Scientist: The target is a bacterial CSD domain-containing protein: MSVNGKVKWFNGTKGYGFIAREDKEKDVFVHISAVKAAGLNALKQGEDVIFDVDIAAKGPCAVNLQKTDILPHESK

The starting antibody Fv, numbered sequentially along each chain, is: VH: EVQLVQSGAEVKKPGESLKISCKGSGYTFTNYIIGWVRQMPGKGLEWMGYIFPGFSSIRYSEKFKVQVTISADKSISTAYLQWSSLKASDTAMYYCARLVDLEPTVSTYGVWGQGTLVTVSS VL: DIVMTQTPLSLSVTPGQPASISCRSSQSLENERWPNSLHWYLQKPGQSPQLLIYEASNRFSGVPDRFSGSGSGTDFTLKISRVEAEDVGVYYCMQNLEPPVTFGQGTKVEIK

Structure prediction before any mutation:
Amino acid sequence: MSVNGKVKWFNGTKGYGFIAREDKEKDVFVHISAVKAAGLNALKQGEDVIFDVDIAAKGPCAVNLQKTDILPHESK
Amino acid sequence: EVQLVQSGAEVKKPGESLKISCKGSGYTFTNYIIGWVRQMPGKGLEWMGYIFPGFSSIRYSEKFKVQVTISADKSISTAYLQWSSLKASDTAMYYCARLVDLEPTVSTYGVWGQGTLVTVSS
Amino acid sequence: DIVMTQTPLSLSVTPGQPASISCRSSQSLENERWPNSLHWYLQKPGQSPQLLIYEASNRFSGVPDRFSGSGSGTDFTLKISRVEAEDVGVYYCMQNLEPPVTFGQGTKVEIK
């Protein structure tokens, strides 16, 4: 089941990070392999994403990651 | 204080059903995996499976998949282990245990219930 | 399933002497995503298991420094530098790299 979230932090050197879920449930681990599978090299704090949750032995992990389309108006 | 309190000891006959409970307190129940562990008399620890109440996610060890049902009631912060038809070989101590977060990528069973002794005999 | 093998299965130790327990896994307990997913538990007589060492070498809160863990990959060791009466019980290694979670057979430590 797909979940919306916002990247809490991502460490490109360590190759992982965490996503804060929109519904305020437990933060979800994301490994760089899922980021690369989405066609991305890294994630940035505050980015909006959608993903599925796989429950590993240690807890939830993000899979099938995508950035959500965000088209800010040209004026702010 | 984070606690897991299990239901009391049970003495049953083969063929009877049973549902034992594990009530969590002192934390947000939906945020943590609860695992079930069996210990047969004089034997070691065997992981049976887990439930993640916040995701309604359940996983069983293949050995136990058809033997038991794992469930939870989020409204009372309680996880359950259930048999539809007990066998004498189900005689054991049953523990529930909760994961603890030790570091960002490190989690293991760090809070344990006191155990529920289930005795199944003719 | 990852098989966890402990040796010895039983130890009888004079108080104040060291003890060493080996745990071997049928496959590596680390990968690109997770390091050293090997943990040690103690079950004292009549008690629930308690966490001693997480991720091969880190002492859990409140665990005395006479307990130490080492190893990586498939070979791990728990050492007690000076065994005390309160250390009696069964020691288990456990992996949670992949489901199903699996334990070693246990090592019973007694005072002689």
């Amino acid at each position: 089941m797909s979940v919306n979230g916002k990247v809490k932090w991502f460490n490109g050197t360590k190759g992982y990070g965490f996503i804060a879920r929109e519904d305020k449930e437990k933060d979800v681990f994301v490994h760089i392999s899922a980021v690369k599978a989405a066609g991305l090299n890294a994630l940035k704090q505050g980015e909006d994403v959608i993903f599925d949750v796989d429950i590993a032995a240690k807890g939830p992990c993000a899979v099938n990651l995508q950035k959500t389309d965000i088209l800010p108006h040209e004026s702010k | 204080e984070v606690q897991l309190v299990q239901s009391g000891a049970e003495v049953k006959k083969p063929g009877e059903s049973l549902k034992i409970s594990c009530k969590g307190s002192g934390y947000t129940f939906t945020n943590y995996i609860i695992g079930w562990v069996r210990q047969m008399p004089g034997k070691g620890l065997e992981w049976m499976g887990y439930i993640f109440p916040g995701f309604s996610s359940i996983r069983y060890s293949e050995k136990f998949k058809v033997q038991v049902t794992i469930s939870a009631d989020k409204s009372i912060s309680t996880a359950y282990l259930q048999w539809s038809s007990l066998k004498a070989s189900d005689t054991a101590m049953y523990y529930c245990a909760r994961l603890v977060d030790l570091e960002p990528t490190v989690s293991t069973y760090g809070v344990w219930g006191q155990g529920t002794l289930v005795t199944v005999s003719s | 399933d990852i098989v966890m093998t402990q040796t010895p299965l039983s130890l009888s130790v004079t108080p104040g002497q060291p003890a060493s327990i080996s745990c071997r896994s049928s496959q590596s307990l680390e990968n690109e995503r997770w390091p050293n997913s090997l943990h040690w538990y103690l079950q004292k007589p009549g008690q629930s298991p308690q966490l001693l060492i997480y991720e091969a070498s880190n002492r859990f809160s409140g665990v005395p420094d006479r307990f130490s863990g080492s190893g990586s990959g498939t070979d791990f060791t728990l050492k007690i530098s000076r065994v005390e009466a309160e250390d009696v019980g069964v020691y288990y290694c456990m992996q949670n790299l992949e489901p199903p979670v699996t334990f070693g057979q246990g090592t019973k430590v007694e005072i002689k």

Colleague: All structures and binding changes here are computed predictions, not laboratory observations.

Scientist: Is heavy T105H/light R33I/light W34L predicted to bind less well than the start?

Colleague: Yes, much weaker binding is predicted. Originally, heavy T105 rests against target Y16 and F29, light R33 against target F29 and H31, and light W34 against target F29, K58 and C61. The variant has no reliable placement. Disturbing the cover over F29 may be costly, but no single mutation can be blamed. The start remains the working design.

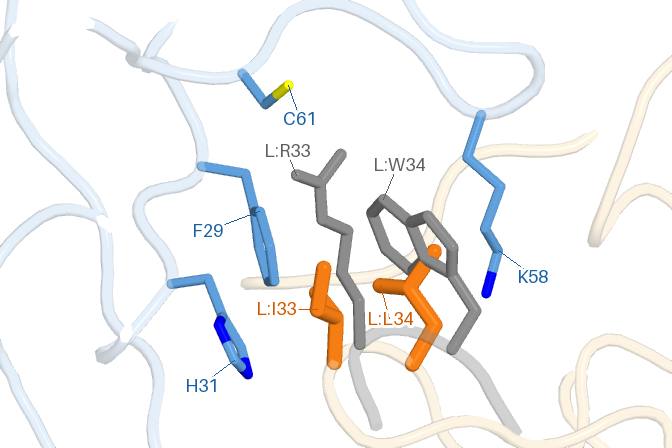
Light R33I/W34L are shown near target F29, H31, K58 and C61, with old side chains gray, new ones orange and target residues blue. These views use one predicted model apiece and draw its polar contacts as dashes; a bond that most other predictions lack is treated as absent in the text.

Scientist: Is heavy I33K/S57I/P104K expected to bind more tightly or more loosely?

Colleague: Far more loosely, by prediction. Heavy I33 grazes target I55, A56, A57 and G59, heavy S57 touches target I55, and heavy P104 meets target F18. The new contacts are uncertain, but lysines plausibly suit these largely nonpolar surfaces poorly.

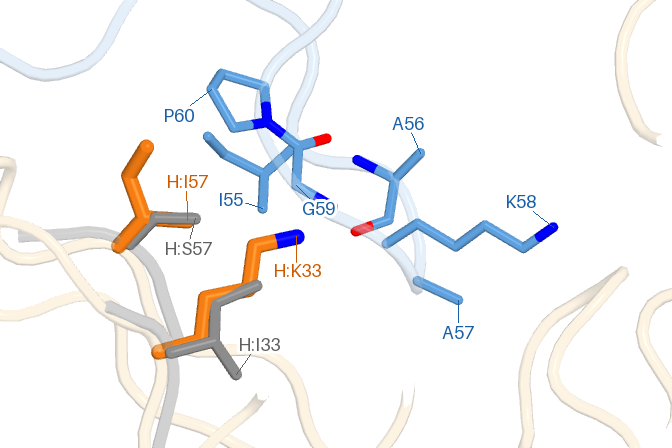
Heavy I33K/S57I are laid onto the earlier design's pose beside target I55 through P60.

Scientist: Should I expect heavy I33F/heavy Y50M/light W34L to boost binding?

Colleague: No, expect a steep decline. Heavy Y50 lies against target I55 and hydrogen-bonds to its backbone, which methionine cannot reproduce. Phenylalanine might crowd the neighboring target loop, while leucine offers target F29 less surface than tryptophan. Without a dependable pose, these remain possibilities.

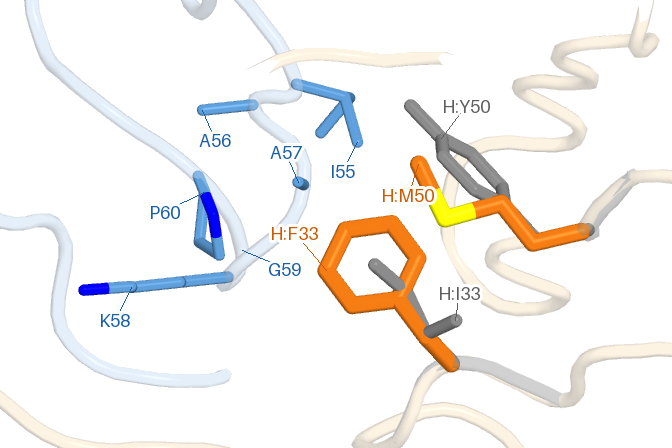
Heavy I33F/Y50M are overlaid on the earlier design's pose near target I55 through P60.

Scientist: Imagine only heavy P104W. How would predicted affinity compare?

Colleague: Predicted affinity is much lower. This CDR-H3 proline sits against F18 on a target strand. Tryptophan's contacts are unresolved; it may be too large, or the loop may need proline's rigidity.

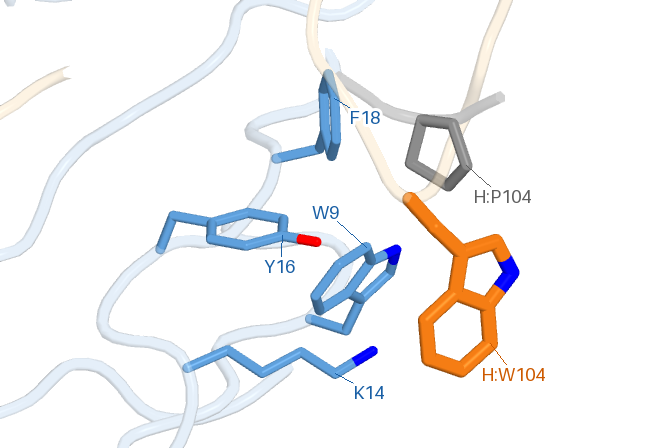
Heavy P104W appears with target W9, K14, Y16 and F18.

Scientist: Is heavy F52H/heavy D101A/light E98I a gain, a loss or neutral?

Colleague: A predicted loss. Heavy F52 contacts target I55 and P60, heavy D101 forms a salt bridge with target K26, and light E98 brushes target A57. The variant's geometry is uncertain, but histidine is more polar than phenylalanine and alanine cannot pair with lysine, so either could contribute.

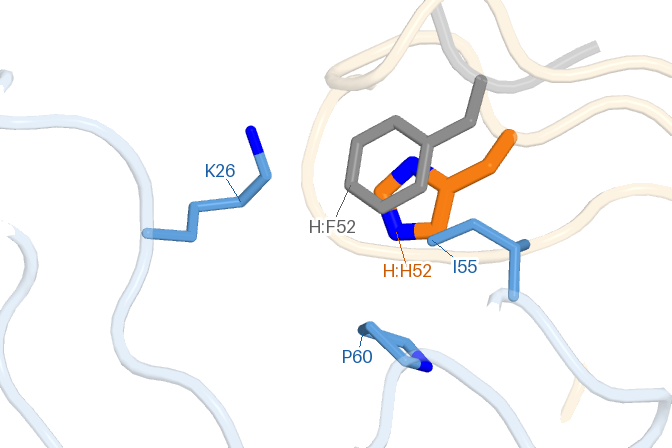
Heavy F52H is shown beside target K26, I55 and P60.

Scientist: Is weaker binding expected from heavy R59N/heavy T105R/light S37F?

Colleague: Yes, far weaker binding is expected. Heavy R59 only skims target I55, whereas heavy T105 meets target Y16 and F29, and light S37 hydrogen-bonds to target K58. No trustworthy pose emerges. Phenylalanine lacks serine's hydroxyl, and arginine may be too long for the aromatic patch, but this step cannot separate those effects.

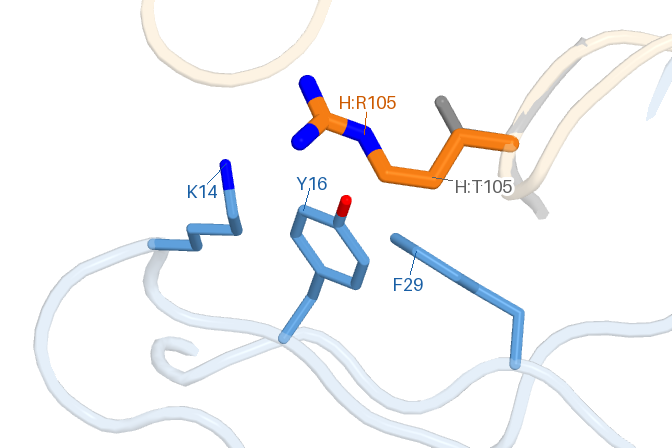
Heavy T105R is laid onto the earlier design's pose near target K14, Y16 and F29.

Scientist: Is light L97Y expected to tighten or loosen binding?

Colleague: It is predicted to loosen it greatly. Light L97, in CDR-L3, has no persistent target contact, and the variant cannot be placed reliably, so contacts do not explain this result.

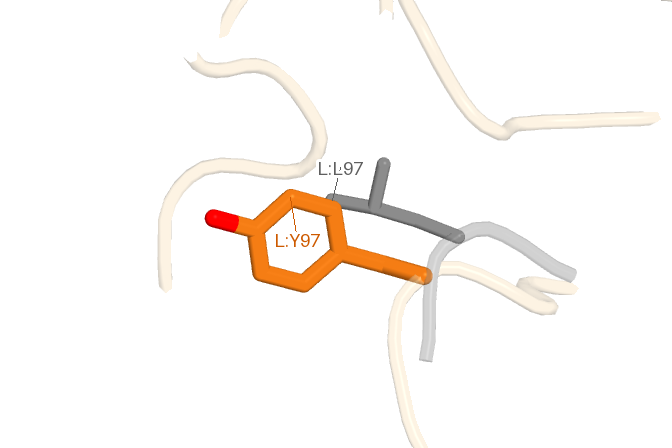
Light L97Y is shown with no target residue close enough to draw.

Scientist: Should I expect a boost from heavy L99E?

Colleague: No, expect a large decline. Heavy L99 in CDR-H3 lies against target K58. Glutamate might seem a natural partner, but no convincing arrangement results. Lysine also has a long hydrocarbon stem, which may favor a nonpolar neighbor here. The working design is still the start.

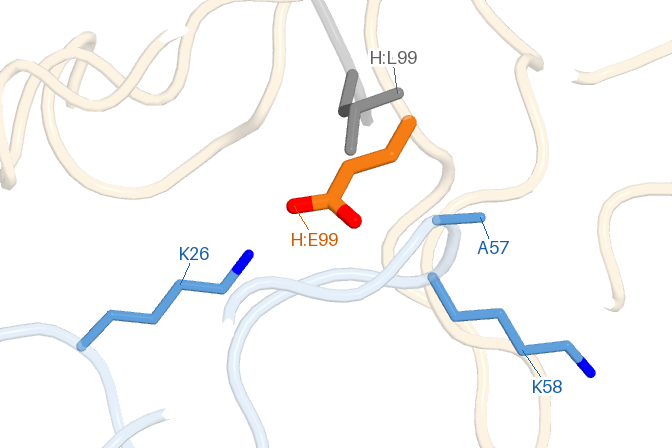
Heavy L99E appears with target K26, A57 and K58.

Scientist: Imagine changing only heavy F55Y. What happens to computed affinity?

Colleague: Predicted affinity is much higher, and this becomes the working design. The CDR-H2 phenylalanine touches target R21, V53 and I55. Tyrosine keeps the V53 and I55 contacts, hydrogen-bonds to R21, and reaches target K24 and P60. Hydrogen bonds also appear from heavy T28 and N31 to target E25, and from the heavy G54 backbone to target K24. The hydroxyl seems to add a polar anchor while the ring keeps its hydrophobic seat.

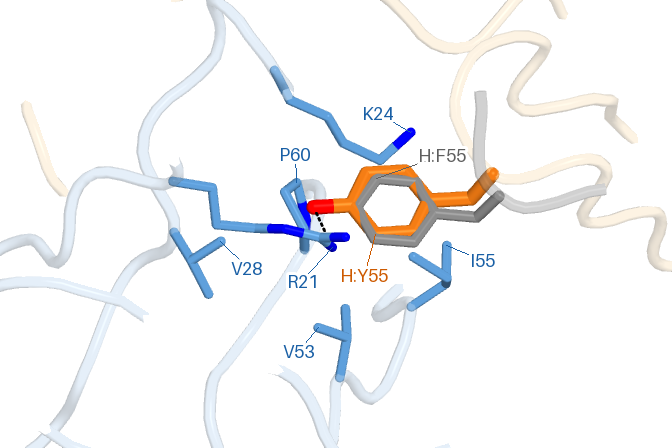
Heavy F55Y is shown among target R21, K24, V53, I55 and P60.

Scientist: How would you label heavy N31P: gain, loss or neutral?

Colleague: A large predicted loss. Proline keeps this CDR-H1 position against target K26 but drops the hydrogen bond to target E25. Heavy T28 also loses its E25 bond, and heavy G54 and Y55 release target K24, although Y55 settles against target R21. Proline may both remove a polar partner and distort the loop.

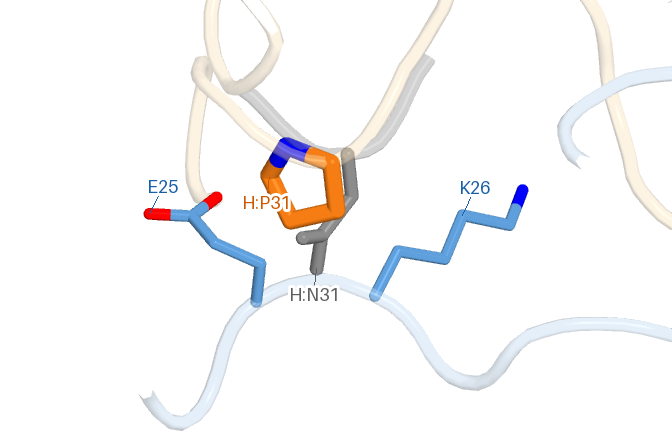
Heavy N31P appears beside target E25 and K26.

Scientist: Is heavy G54Y predicted to bind less well than the working design?

Colleague: Yes, much weaker binding is predicted. Glycine's backbone bond to target K24 gives way to hydrogen bonds with target R21 and D23, plus packing against R21 and E25. However, heavy T28 and N31 lose their bonds to target E25, and heavy Y55 leaves K24. The bulky ring apparently makes its contacts at its neighbors' expense.

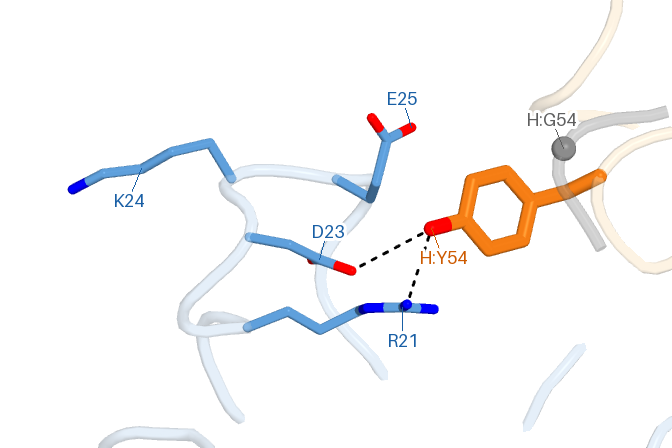
Heavy G54Y is shown with target R21, D23, K24 and E25.

Scientist: Is light P99V expected to bind more tightly or more loosely?

Colleague: More tightly, by prediction, so it joins heavy F55Y in the working design. Both side chains contact target A57, but light N96 now gains a backbone hydrogen bond to target K58. Replacing proline may let CDR-L3 settle better against that target loop.

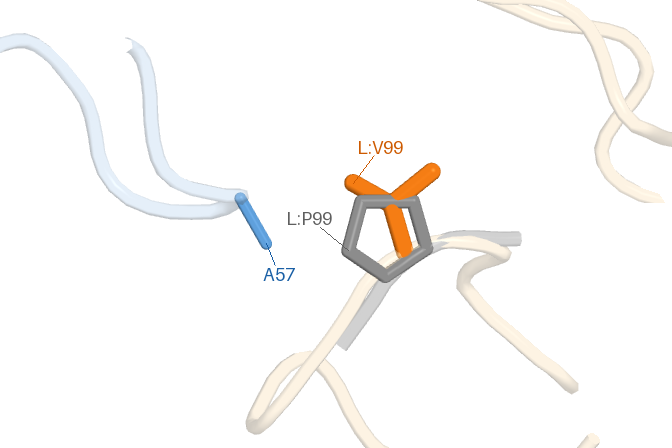
Light P99V appears next to target A57.

Scientist: Should I expect light L97E to boost binding?

Colleague: No, expect a sharp decline. The leucine now grazes target K58, while glutamate makes no lasting contact. Heavy T28 and N31 lose their bonds to target E25, and heavy G54 its bond to target K24. Since tyrosine also fares badly here, leucine may support the antibody's own structure.

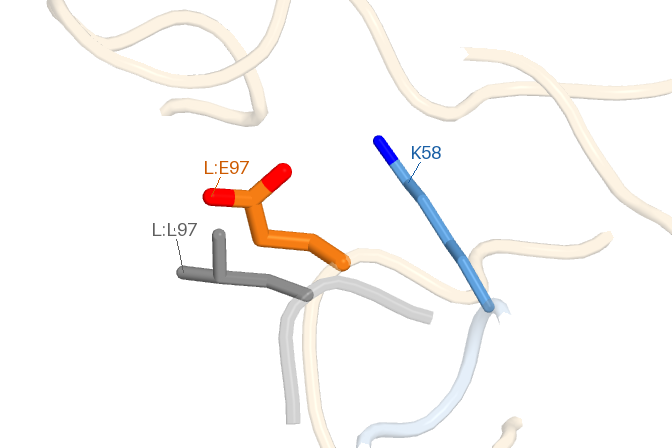
Light L97E is shown near target K58.

Scientist: Imagine heavy N31K/heavy D101E/light R33V. How would predicted affinity compare?

Colleague: Computed affinity is much lower. Heavy E101 preserves the salt bridge to target K26, and light V33 still meets target F29 and H31. Heavy K31 trades the bond to target E25 for a backbone bond to K26, and heavy S107 gains one to the target K58 backbone. Yet heavy T28 loses E25, and heavy G54 and Y55 lose target K24. Those losses may dominate, though the responsible mutation is unclear.

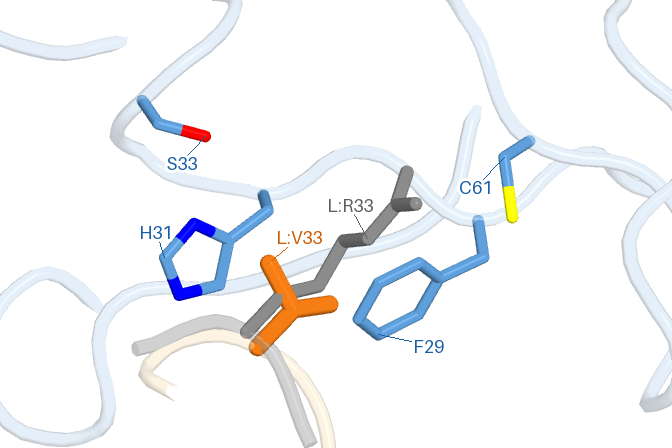
Light R33V appears with target F29, H31, S33 and C61.

Scientist: Label heavy N31H/heavy T105G/light R33I as gain, loss or neutral.

Colleague: A predicted gain, and all three are carried forward. Heavy H31 lacks asparagine's bond to target E25 but lies against E25 and K26, with a backbone bond to K26. Heavy T30 takes over bonding to E25 from heavy T28. Heavy G105 only brushes target F18, F29 and K58, perhaps making room for the new bond from heavy S107 to the K58 backbone. Light I33 keeps target H31 but leaves F29, and heavy G54 and Y55 release target K24. The credit belongs to the combination.

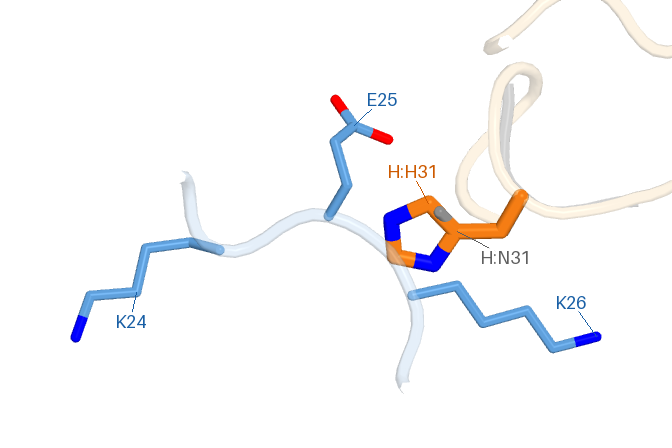
Heavy N31H is shown beside target K24, E25 and K26.

Scientist: Which design is best overall?

Colleague: The one carrying heavy N31H/F55Y/T105G and light R33I/P99V. It has a confidently modelled interface and is predicted to bind far better than the start: VH: EVQLVQSGAEVKKPGESLKISCKGSGYTFTHYIIGWVRQMPGKGLEWMGYIFPGYSSIRYSEKFKVQVTISADKSISTAYLQWSSLKASDTAMYYCARLVDLEPGVSTYGVWGQGTLVTVSS VL: DIVMTQTPLSLSVTPGQPASISCRSSQSLENEIWPNSLHWYLQKPGQSPQLLIYEASNRFSGVPDRFSGSGSGTDFTLKISRVEAEDVGVYYCMQNLEVPVTFGQGTKVEIK

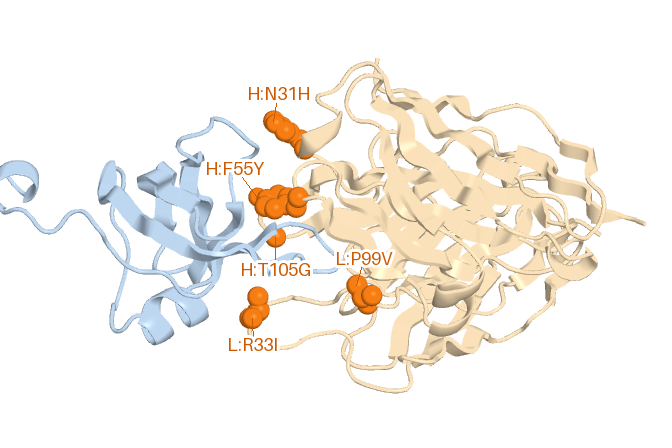
The whole final complex shows the target in pale blue, the binder in pale orange and side chains that differ from the start as orange spheres.

Scientist: What does this target want from a binder?

Colleague: The predictions favor aromatic rings at heavy 50, 52 and 55 around target I55, especially tyrosine at heavy 55 to bond with target R21. They favor acidic heavy D101 opposite target K26, and a CDR-H1 hydrogen bond to target E25, which seems less dispensable than contact with K24. Target K58 is held by heavy L99 and light W34, with hydrogen bonds from heavy S107 and light S37 and N96, while valine at light 99 suits target A57. Compact heavy P104 fits the aromatic face of target W9, Y16 and F18. Heavy H31, heavy G105 and light I33 are supported only as a set.

The predictions disfavor bulky rings at heavy 54 and 104, proline at heavy 31, glutamate at heavy 99, and tyrosine or glutamate in place of light L97.